Engineer: The target is a putative thioredoxin-disulfide reductase from Rosoideae incertae sedis, possibly a single domain: MGEVWDLQYRVSKRRRSMALAKVQEIVSANPVVIFSERYESYSVCVKQLFFLKLGAPYKAIDLDDESDAIEIHAALAKWTGQMRLPSVFIGGKHIGDCLKTWDLHHEGKLVPLLTEAQVACPLAQVLTESPEDEFPQPTLEKRKSLE

The starting antibody Fv is: VH: DVQLQESGPSLVKPSQTLSLTCSVTGDSTTIPEVSWIRKFPGNRLEYMGYVDKHDLTGYNPSLKSRISITRDTSKNQYYLDLNSVTTEDTATYYCANDDFDYWGQGTLVTVSA VL: DIVLTQSPATLSVTPGNSVSLSCRASQSVDEDLHWYQQKSHESPRLLIKYANELLSGIPSRFSGSGSGTDFTLSINSVETEDFGMYFCQQDYNFPPTFGGGTKLEIK

The predicted pose of the binder on its target:
């Protein structure tokens, strides 16, 4: 049983293909793209990583605002294999969900990916100089177990 | 061009598992998904399910408790398992690509005591 | 599931004449309706996708029309190789479903 099962019940191949073309155009035109749901906790969490921890610009596509939300979601899932939002793209490459993106940050691999995509991270040094300045998030044990 | 071919037993006893293989060959070895479709006596076609390149599956609800579709990318093969068969599962079984423009030749499976 | 009802069940025609085959959907499928031909002992052959898009290699005497719930496959000047079964299929909703078929036979 795959996570895309419900979406395929509701979306034709044609509508999914049209939405995929739209998604790929957005991803190719913007160095950082986050497909998300406006108030969903992991969507908010990953946006805060970019905004508050890194100061990095990003393009958010909140599916709540899209008339073709279901088609976009189905296209993303079929294209990337990832059913869950948020879905993060950097430099045209699929990075993963919120937990994967935070893992890359903690491993010191996220800022290099952003630099490759020519995205400045003006706040990144502040985050590495002071543990007290870390953005509040789920406990590290809980976040790691969710990987 | 892509070519698909079904293989497996032509006779299965009731209550057993029907197991079929779809072998994919051709210039392009990567296809987005493979679907299984069957045709009953009397020309009724039924979509059974798919597996895609991410190993995600979708099954016809009419078969969901009995069907499993898997793949082996190293062999470019796709597998259908249908559990607990009855004589009503007698049909010609086809595999097809995602756009249904390439089909295998079909294999008749008879379920009989 | 979306039910596709094909009519007539059997259509007898003299080669050279034109025919139309009907497919009616139980609910709108927009343009996500496809047509197949299947001859005896062969696999289905996709003729038309998305109601009216003829596949490469399919003779131009085949055409499709319709949207929503009512669809038509037309064959202008039927040839002897055209006899066989014709199926419509929708992939608007999962699972995809097929019509019961129309048998095109020589009169």
């Amino acid at each position: 049983m795959g996570e895309v099962w419900d979406l395929q019940y509701r979306v034709s191949k044609r509508r999914r293909s049209m939405a995929l073309a739209k998604v790929q155009e957005i991803v190719s035109a913007n160095p950082v793209v986050i497909f998300s749901e406006r108030y969903e906790s992991y969507s908010v969490c990953v946006k805060q990583l970019f905004f508050l921890k890194l100061g990095a610009p990003y393009k958010a596509i909140d599916l709540d605002d899209e008339s073709d939300a279901i088609e976009i979601h189905a296209a993303l899932a079929k294209w990337t294999g990832q059913m869950r939002l948020p879905s993060v793209f950097i430099g045209g490459k699929h990075i993963g969900d919120c937990l994967k993106t935070w893992d890359l940050h903690h491993e010191g691999k996220l800022v290099p990916l952003l630099t490759e995509a020519q995205v400045a991270c003006p706040l990144a040094q502040v985050l590495t100089e002071s543990p007290e300045d870390e953005f509040p998030q789920p406990t590290l044990e809980k976040r790691k177990s969710l990987e | 061009d892509v070519q698909l071919q079904e293989s497996g037993p032509s006779l299965v006893k009731p209550s057993q598992t029907l197991s079929l293989t779809c072998s994919v060959t051709g210039d392009s070895t990567t296809i987005p998904e493979v679907s299984w479709i069957r045709k009953f006596p009397g020309n009724r076609l039924e979509y059974m399910g798919y597996v895609d390149k991410h190993d995600l599956t979708g099954y016809n609800p009419s078969l969901k408790s009995r069907i499993s579709i898997t793949r082996d990318t190293s062999k470019n093969q796709y597998y259908l398992d249908l559990n607990s068969v009855t004589t009503e599962d007698t049909a010609t079984y086809y595999c097809a690509n995602d756009d249904f423009d390439y089909w295998g030749q079909g294999t008749l499976v008879t379920v009989s005591a | 599931d979306i039910v596709l009802t094909q009519s007539p069940a059997t259509l007898s025609v003299t080669p050279g004449n034109s025919v139309s085959l009907s497919c009616r959907a139980s609910q709108s499928v927009d343009e996500d309706l496809h047509w197949y031909q299947q001859k005896s002992h062969e696999s289905p052959r996709l003729l038309i996708k998305y109601a009216n898009e003829l596949l490469s290699g399919i003779p131009s005497r085949f055409s499709g029309s319709g949207s929503g719930t009512d669809f038509t496959l037309s064959i202008n000047s039927v040839e002897t190789e055209d006899f066989g079964m014709y199926f419509c299929q929708q992939d608007y909703n999962f699972p995809p479903t097929f019509g019961g078929g129309t048998k095109l036979e020589i009169k």

Where do they meet?

Analyst: At a mostly helical, strongly basic site spanning target residues Gln8 to Arg16 and Ala77 to Gly81. VH Glu33 and VH Asp52 form salt bridges with target Lys78, while VL CDR-L3 runs along the first stretch. All structures and outcomes here are computed, with no affinity measured. Numbering is sequential along each chain; antibody residues carry VH or VL, and the rest are the target's.

Engineer: What does the first trial, VH L56M + VL N93R, do?

Analyst: Predicted affinity rises, and the pair becomes the baseline. In CDR-H2, VH Met56 keeps leucine's contact with Gly81 and trades Val4 for Met83, perhaps helped by its flexibility. VL Arg93, like the asparagine, only grazes Arg10. VH Tyr59 gains a backbone hydrogen bond to Tyr9, while contacts with Gln8 are lost. Neither swap can be credited alone.

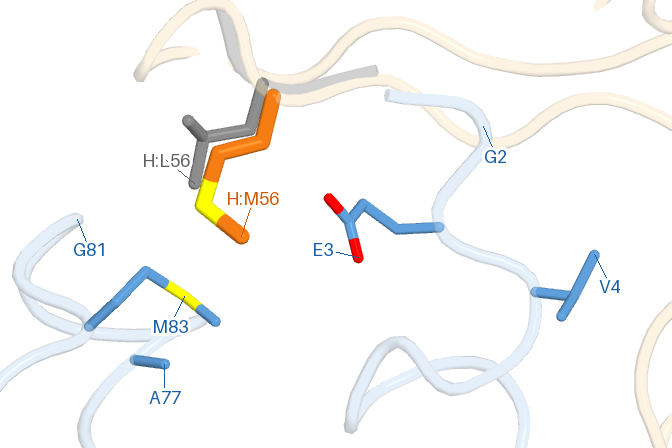
VH L56M near Val4, Gly81 and Met83, with the old side chain gray, the new one orange and target residues blue. These views use one predicted model apiece and draw its polar contacts as dashes; the text follows the consensus of the predictions, so the two can differ.

Engineer: How about VH D98S + VL D91S?

Analyst: The design is predicted to bind worse, so the baseline stays. VH Ser98 in CDR-H3 keeps the backbone hydrogen bond to Lys13, VL Ser91 adds one, and VL Arg93 bonds to the Arg10 backbone. Those contacts don't explain the decline; removing two negative charges beside a basic site might.

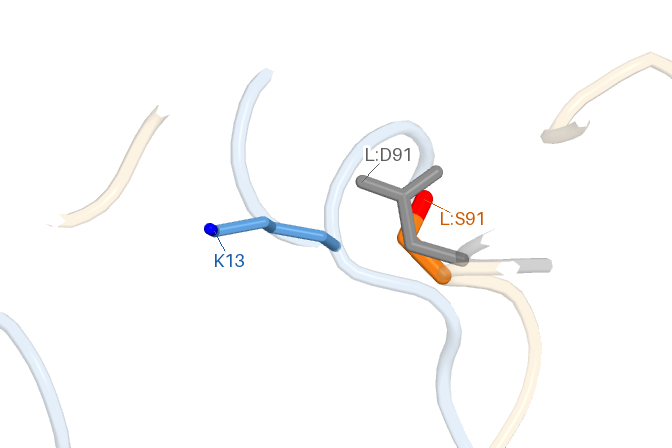
VL D91S beside Lys13.

Engineer: And VH H54Q + VH Y59W + VL Y92Q + VL R93Q?

Analyst: Predicted affinity falls sharply. The complex has no reliable placement, so only the old contacts offer clues. VH His54 hydrogen-bonds to the backbone of Trp79 and Gly81, VH Tyr59 bonds to Tyr9, and VL Tyr92 rests against Ser12. Glutamine may be a poor substitute for the rings at VH 54 and VL 92.

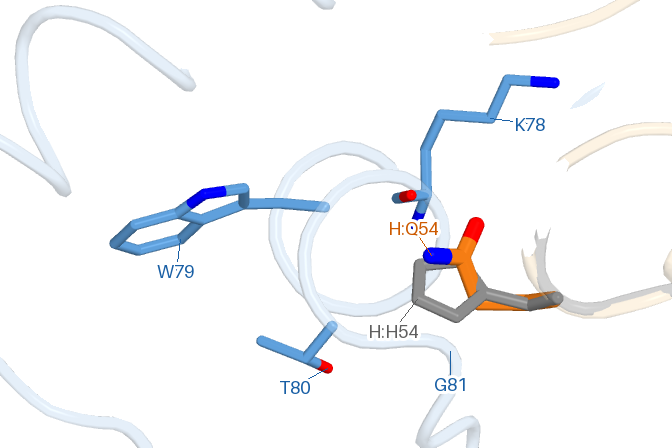
VH H54Q overlaid on the baseline pose, with Lys78, Trp79, Thr80 and Gly81.

Engineer: What happens with VH E33K + VH D52L + VH D98Y?

Analyst: These swaps are expected to reduce affinity greatly, and the docking becomes uncertain. They remove the acids paired with Lys78 and another beside Lys13. A lysine at VH 33 would also face a like charge, so repulsion is a plausible contributor.

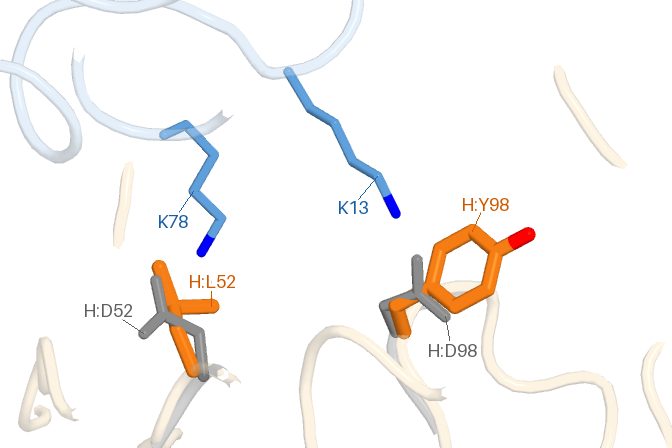
VH D98Y and VH D52L overlaid on the baseline pose, with Lys13 and Lys78.

Engineer: What about VH T29S + VL F94L?

Analyst: Predicted affinity is essentially unchanged, and neither swap is kept. VH 29 in CDR-H1 has no lasting target contact either way. VL Leu94 holds phenylalanine's contact with Tyr9 and adds Trp5, while VH Tyr59 loses its hydrogen bond. An aromatic ring seems dispensable at VL 94.

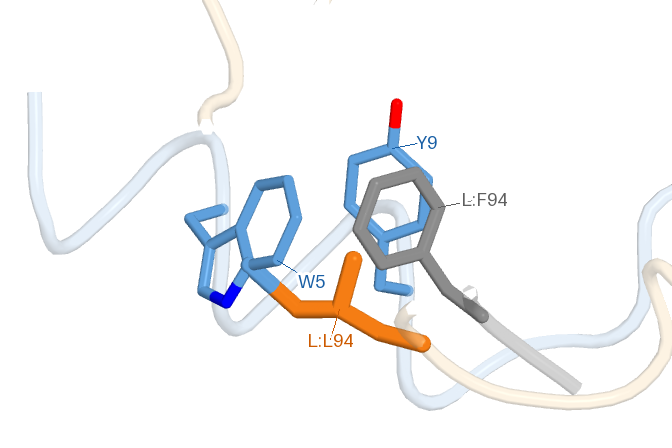
VL F94L beside Trp5 and Tyr9.

Engineer: Next is VH K53T + VH D98L + VL Y50R + VL D91E.

Analyst: That variant is predicted to bind far worse, with no dependable pose. VL Tyr50 in CDR-L2 lies against Arg14, where another arginine could be repelled, and VH 98 loses its charge near Lys13. The old VH Lys53 and VL Asp91 make only glancing contacts.

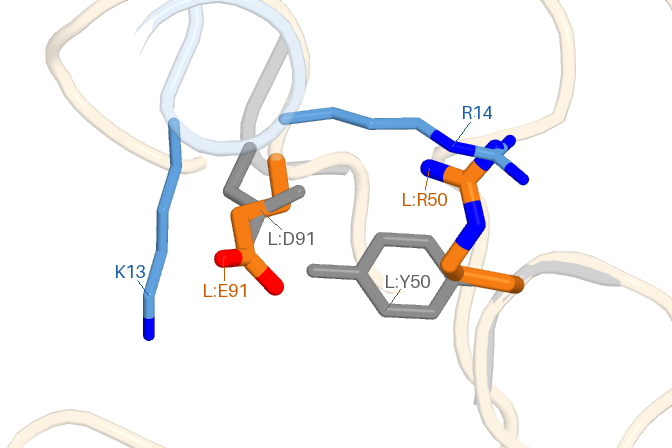
VL D91E and VL Y50R overlaid on the baseline pose, with Lys13 and Arg14.

Engineer: How does VH Y50T + VH H54S + VH M56S + VL Y92L fare?

Analyst: Predicted affinity drops steeply, and no trustworthy arrangement emerges. Every side chain shrinks. VH His54 and VH Met56 cover the surface around Gly81, which serines probably cannot reach as well, and VL 92 gives up its ring beside Ser12.

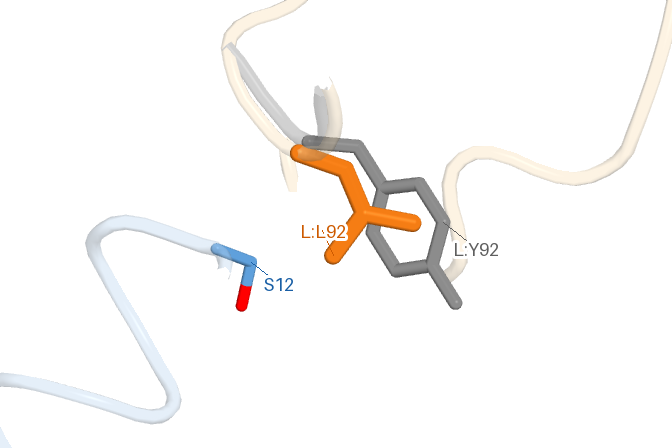
VL Y92L overlaid on the baseline pose, with Ser12.

Engineer: And VH E33I + VL Y92W?

Analyst: A large reduction in affinity is expected, with the pose unresolved. Isoleucine cannot form the salt bridge VH Glu33 makes with Lys78, and tryptophan may be too bulky beside Ser12. Either could be responsible.

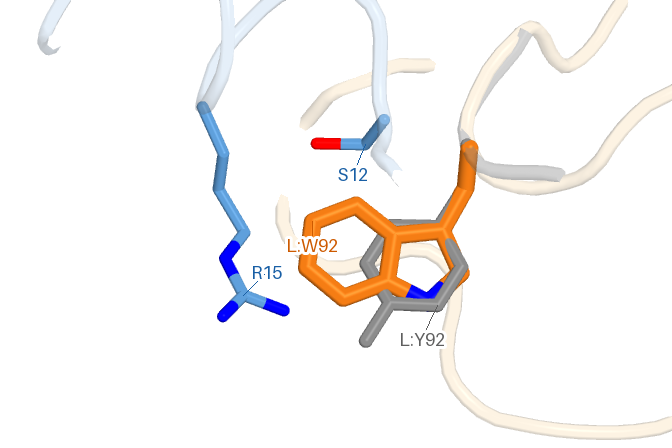
VL Y92W overlaid on the baseline pose, with Ser12 and Arg15.

Engineer: What comes of VH K53L + VH G58M + VL E31A?

Analyst: It is predicted to bind about as well as the baseline, which stays. Methionine at VH 58 reaches Gln8 and Tyr9, where glycine offers no side chain. But VL Ala31 forfeits a salt bridge with Arg14, VH 53 loses its faint contact with Trp79, and the VH Tyr59 hydrogen bond goes. Gains and losses may cancel.

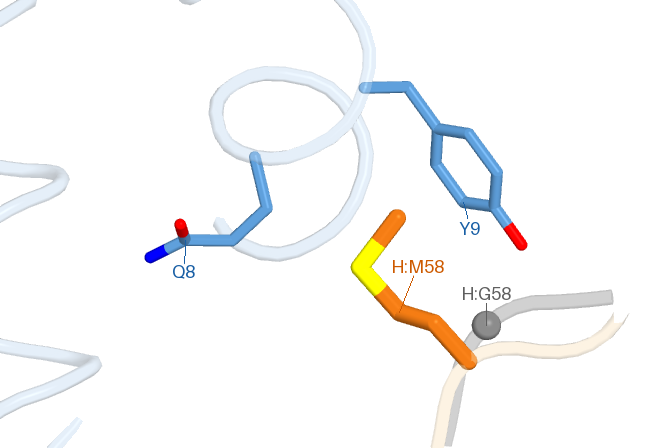
VH G58M beside Gln8 and Tyr9.

Engineer: What about VH H54N + VH M56K?

Analyst: Predicted affinity falls, and the pose shifts. VH Asn54 bonds to the Lys78 backbone instead of Trp79 and Gly81, and no longer touches Thr80. VH Lys56 loses methionine's contacts with Gly81 and Met83. VH Lys53 picks up the Trp79 backbone, but VH Tyr59 lets go of Tyr9. The histidine and methionine together seem to fit this patch more closely.

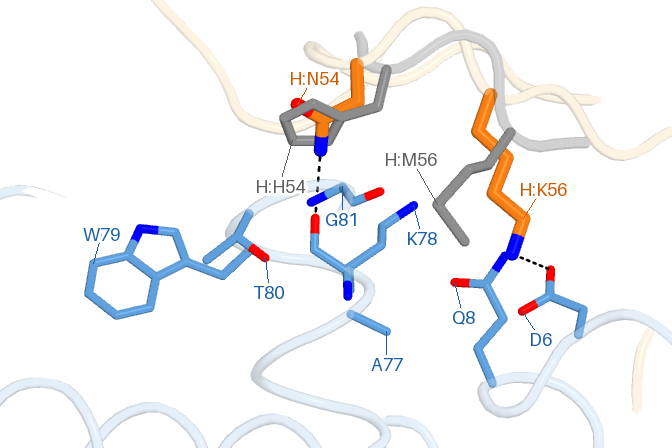
VH H54N and VH M56K near Ala77, Lys78, Trp79, Thr80 and Gly81.

Engineer: And VH E33V + VL Y50P + VL D91T + VL Y92I?

Analyst: The result is predicted to bind much worse, without a settled pose. Valine removes a charged partner of Lys78, and the tyrosines against Arg14 and Ser12 both go. Proline could also distort CDR-L2, though the effects cannot be separated.

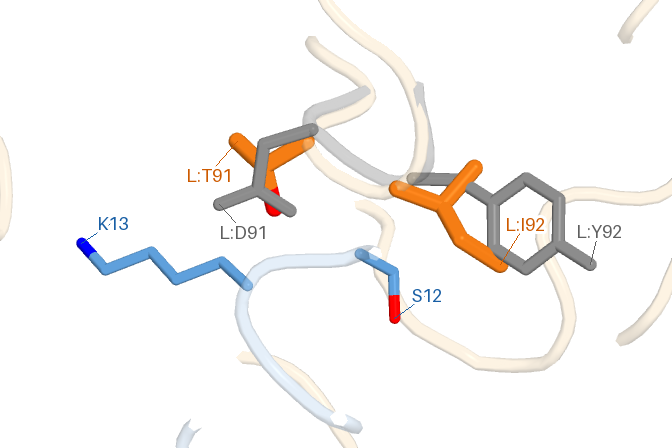
VL Y92I and VL D91T overlaid on the baseline pose, with Ser12 and Lys13.

Engineer: How about VH G58N + VH Y59L + VL D32W + VL F94V?

Analyst: These are expected to reduce affinity heavily, leaving the placement unclear. VL Asp32 in CDR-L1 sits against Arg14, so tryptophan may crowd that spot while removing a complementary charge. VH Tyr59 and VL Phe94, both partners of Tyr9, become smaller too.

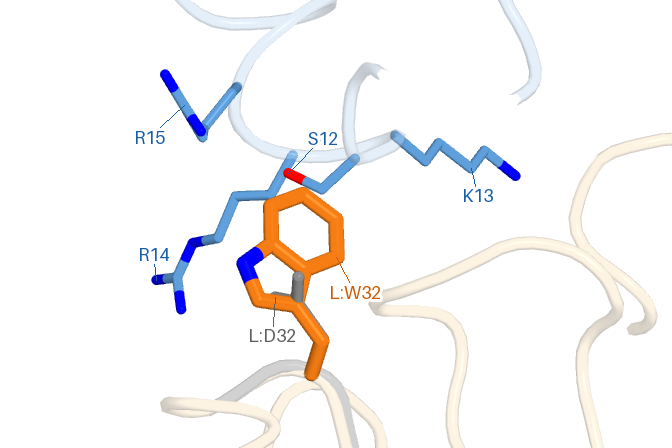
VL D32W overlaid on the baseline pose, with Ser12, Lys13, Arg14 and Arg15.

Engineer: What does VH T29S + VH D52T + VH D98E + VL P96Y do?

Analyst: The set is expected to enhance affinity and becomes the baseline. VH Glu98 keeps the backbone bond to Lys13, lies against that residue and, being longer than aspartate, reaches Lys78 for a salt bridge. That may offset the bridge given up by VH Thr52, which still touches Lys78, as VH Tyr50 now does. VL Tyr96 brushes Lys13 and Arg16, and VH Ser29 stays out of contact.

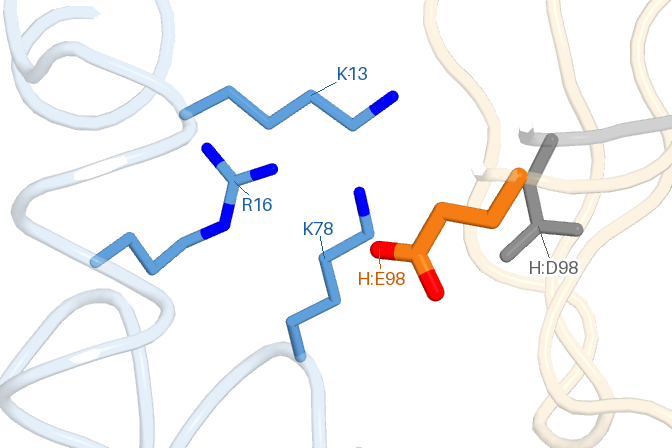
VH D98E with Lys13, Arg16 and Lys78.

Engineer: And VH E33K + VH Y59F + VL Y50S + VL F94D?

Analyst: Predicted affinity falls a long way, with no credible pose. Lysine again replaces an acid paired with Lys78, serine removes the ring against Arg14, and aspartate puts a charge where VL Phe94 meets Tyr9. Acidity probably helps only where a basic partner is well placed.

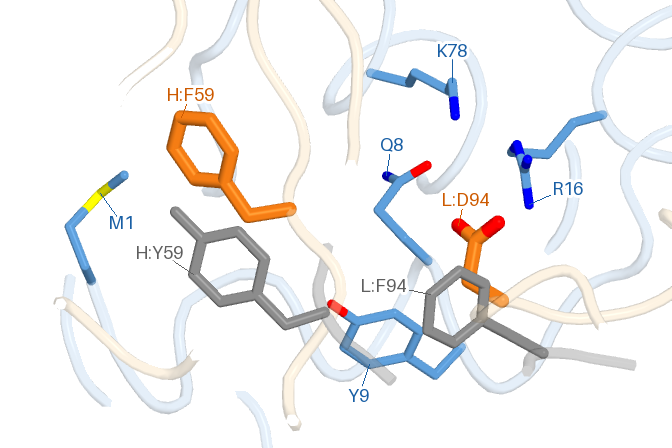
VL F94D and VH Y59F overlaid on the baseline pose, with Gln8, Tyr9 and Arg16.

Engineer: What about VH G58M + VL D30E + VL F94L?

Analyst: This design is predicted to bind better, and all the swaps are kept. VL Glu30 forms salt bridges with Arg14 and Arg15, where the shorter aspartate has no stable contact. VH Met58 and VL Leu94 both nestle against Gln8 and Tyr9, and VH Met56 gains Lys78. The methionine and leucine swaps each appeared in a neutral trial, which points toward VL Glu30, but the partners and baseline differ, so that remains an inference.

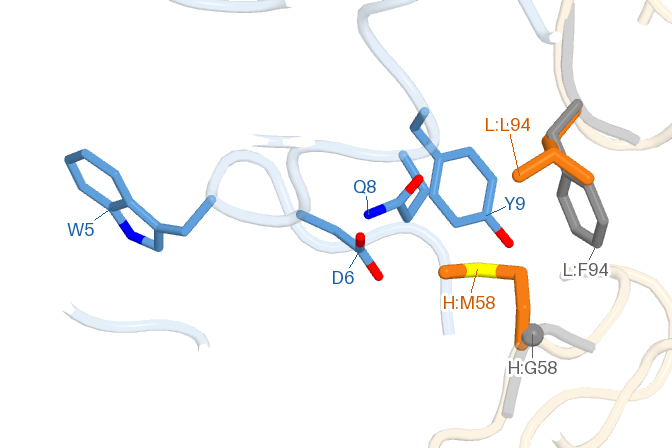
VL F94L and VH G58M near Trp5, Gln8 and Tyr9.

Engineer: Which design is best overall?

Analyst: That one, carrying VH T29S + D52T + L56M + G58M + D98E and VL D30E + N93R + F94L + P96Y. It is predicted to bind far better than the start, with moderate confidence in the interface.

Its sequence is: VH: DVQLQESGPSLVKPSQTLSLTCSVTGDSSTIPEVSWIRKFPGNRLEYMGYVTKHDMTMYNPSLKSRISITRDTSKNQYYLDLNSVTTEDTATYYCANEDFDYWGQGTLVTVSA VL: DIVLTQSPATLSVTPGNSVSLSCRASQSVEEDLHWYQQKSHESPRLLIKYANELLSGIPSRFSGSGSGTDFTLSINSVETEDFGMYFCQQDYRLPYTFGGGTKLEIK

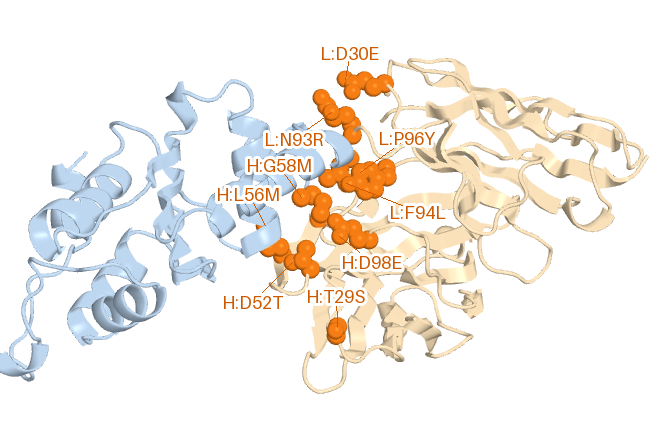
The whole final complex, with the target pale blue, the binder pale orange and side chains that differ from the start as orange spheres.

Engineer: So what does this target want from a binder?

Analyst: The predictions favor acids that reach its basic side chains: VH Glu33 and VH Glu98 for Lys78, VL Asp91 for Lys13, and VL Glu30, VL Glu31 and VL Asp32 for Arg14, with VL Glu30 also engaging Arg15. VH 52 can do without its charge, at least alongside VH Glu98.

They also favor VH His54 against the Trp79 backbone, VH Met56 over Gly81, and nonpolar side chains at VH 58 and VL 94 against Gln8 and Tyr9. Tyrosines suit VL 50 beside Arg14 and VL 92 beside Ser12.

Avoid stripping acids from this site or placing positive charges opposite Lys78 and Arg14. Every variant replacing VH Glu33, VH His54, VL Tyr50 or VL Tyr92 is predicted to bind worse, though always with other swaps, so no single position is shown to be essential.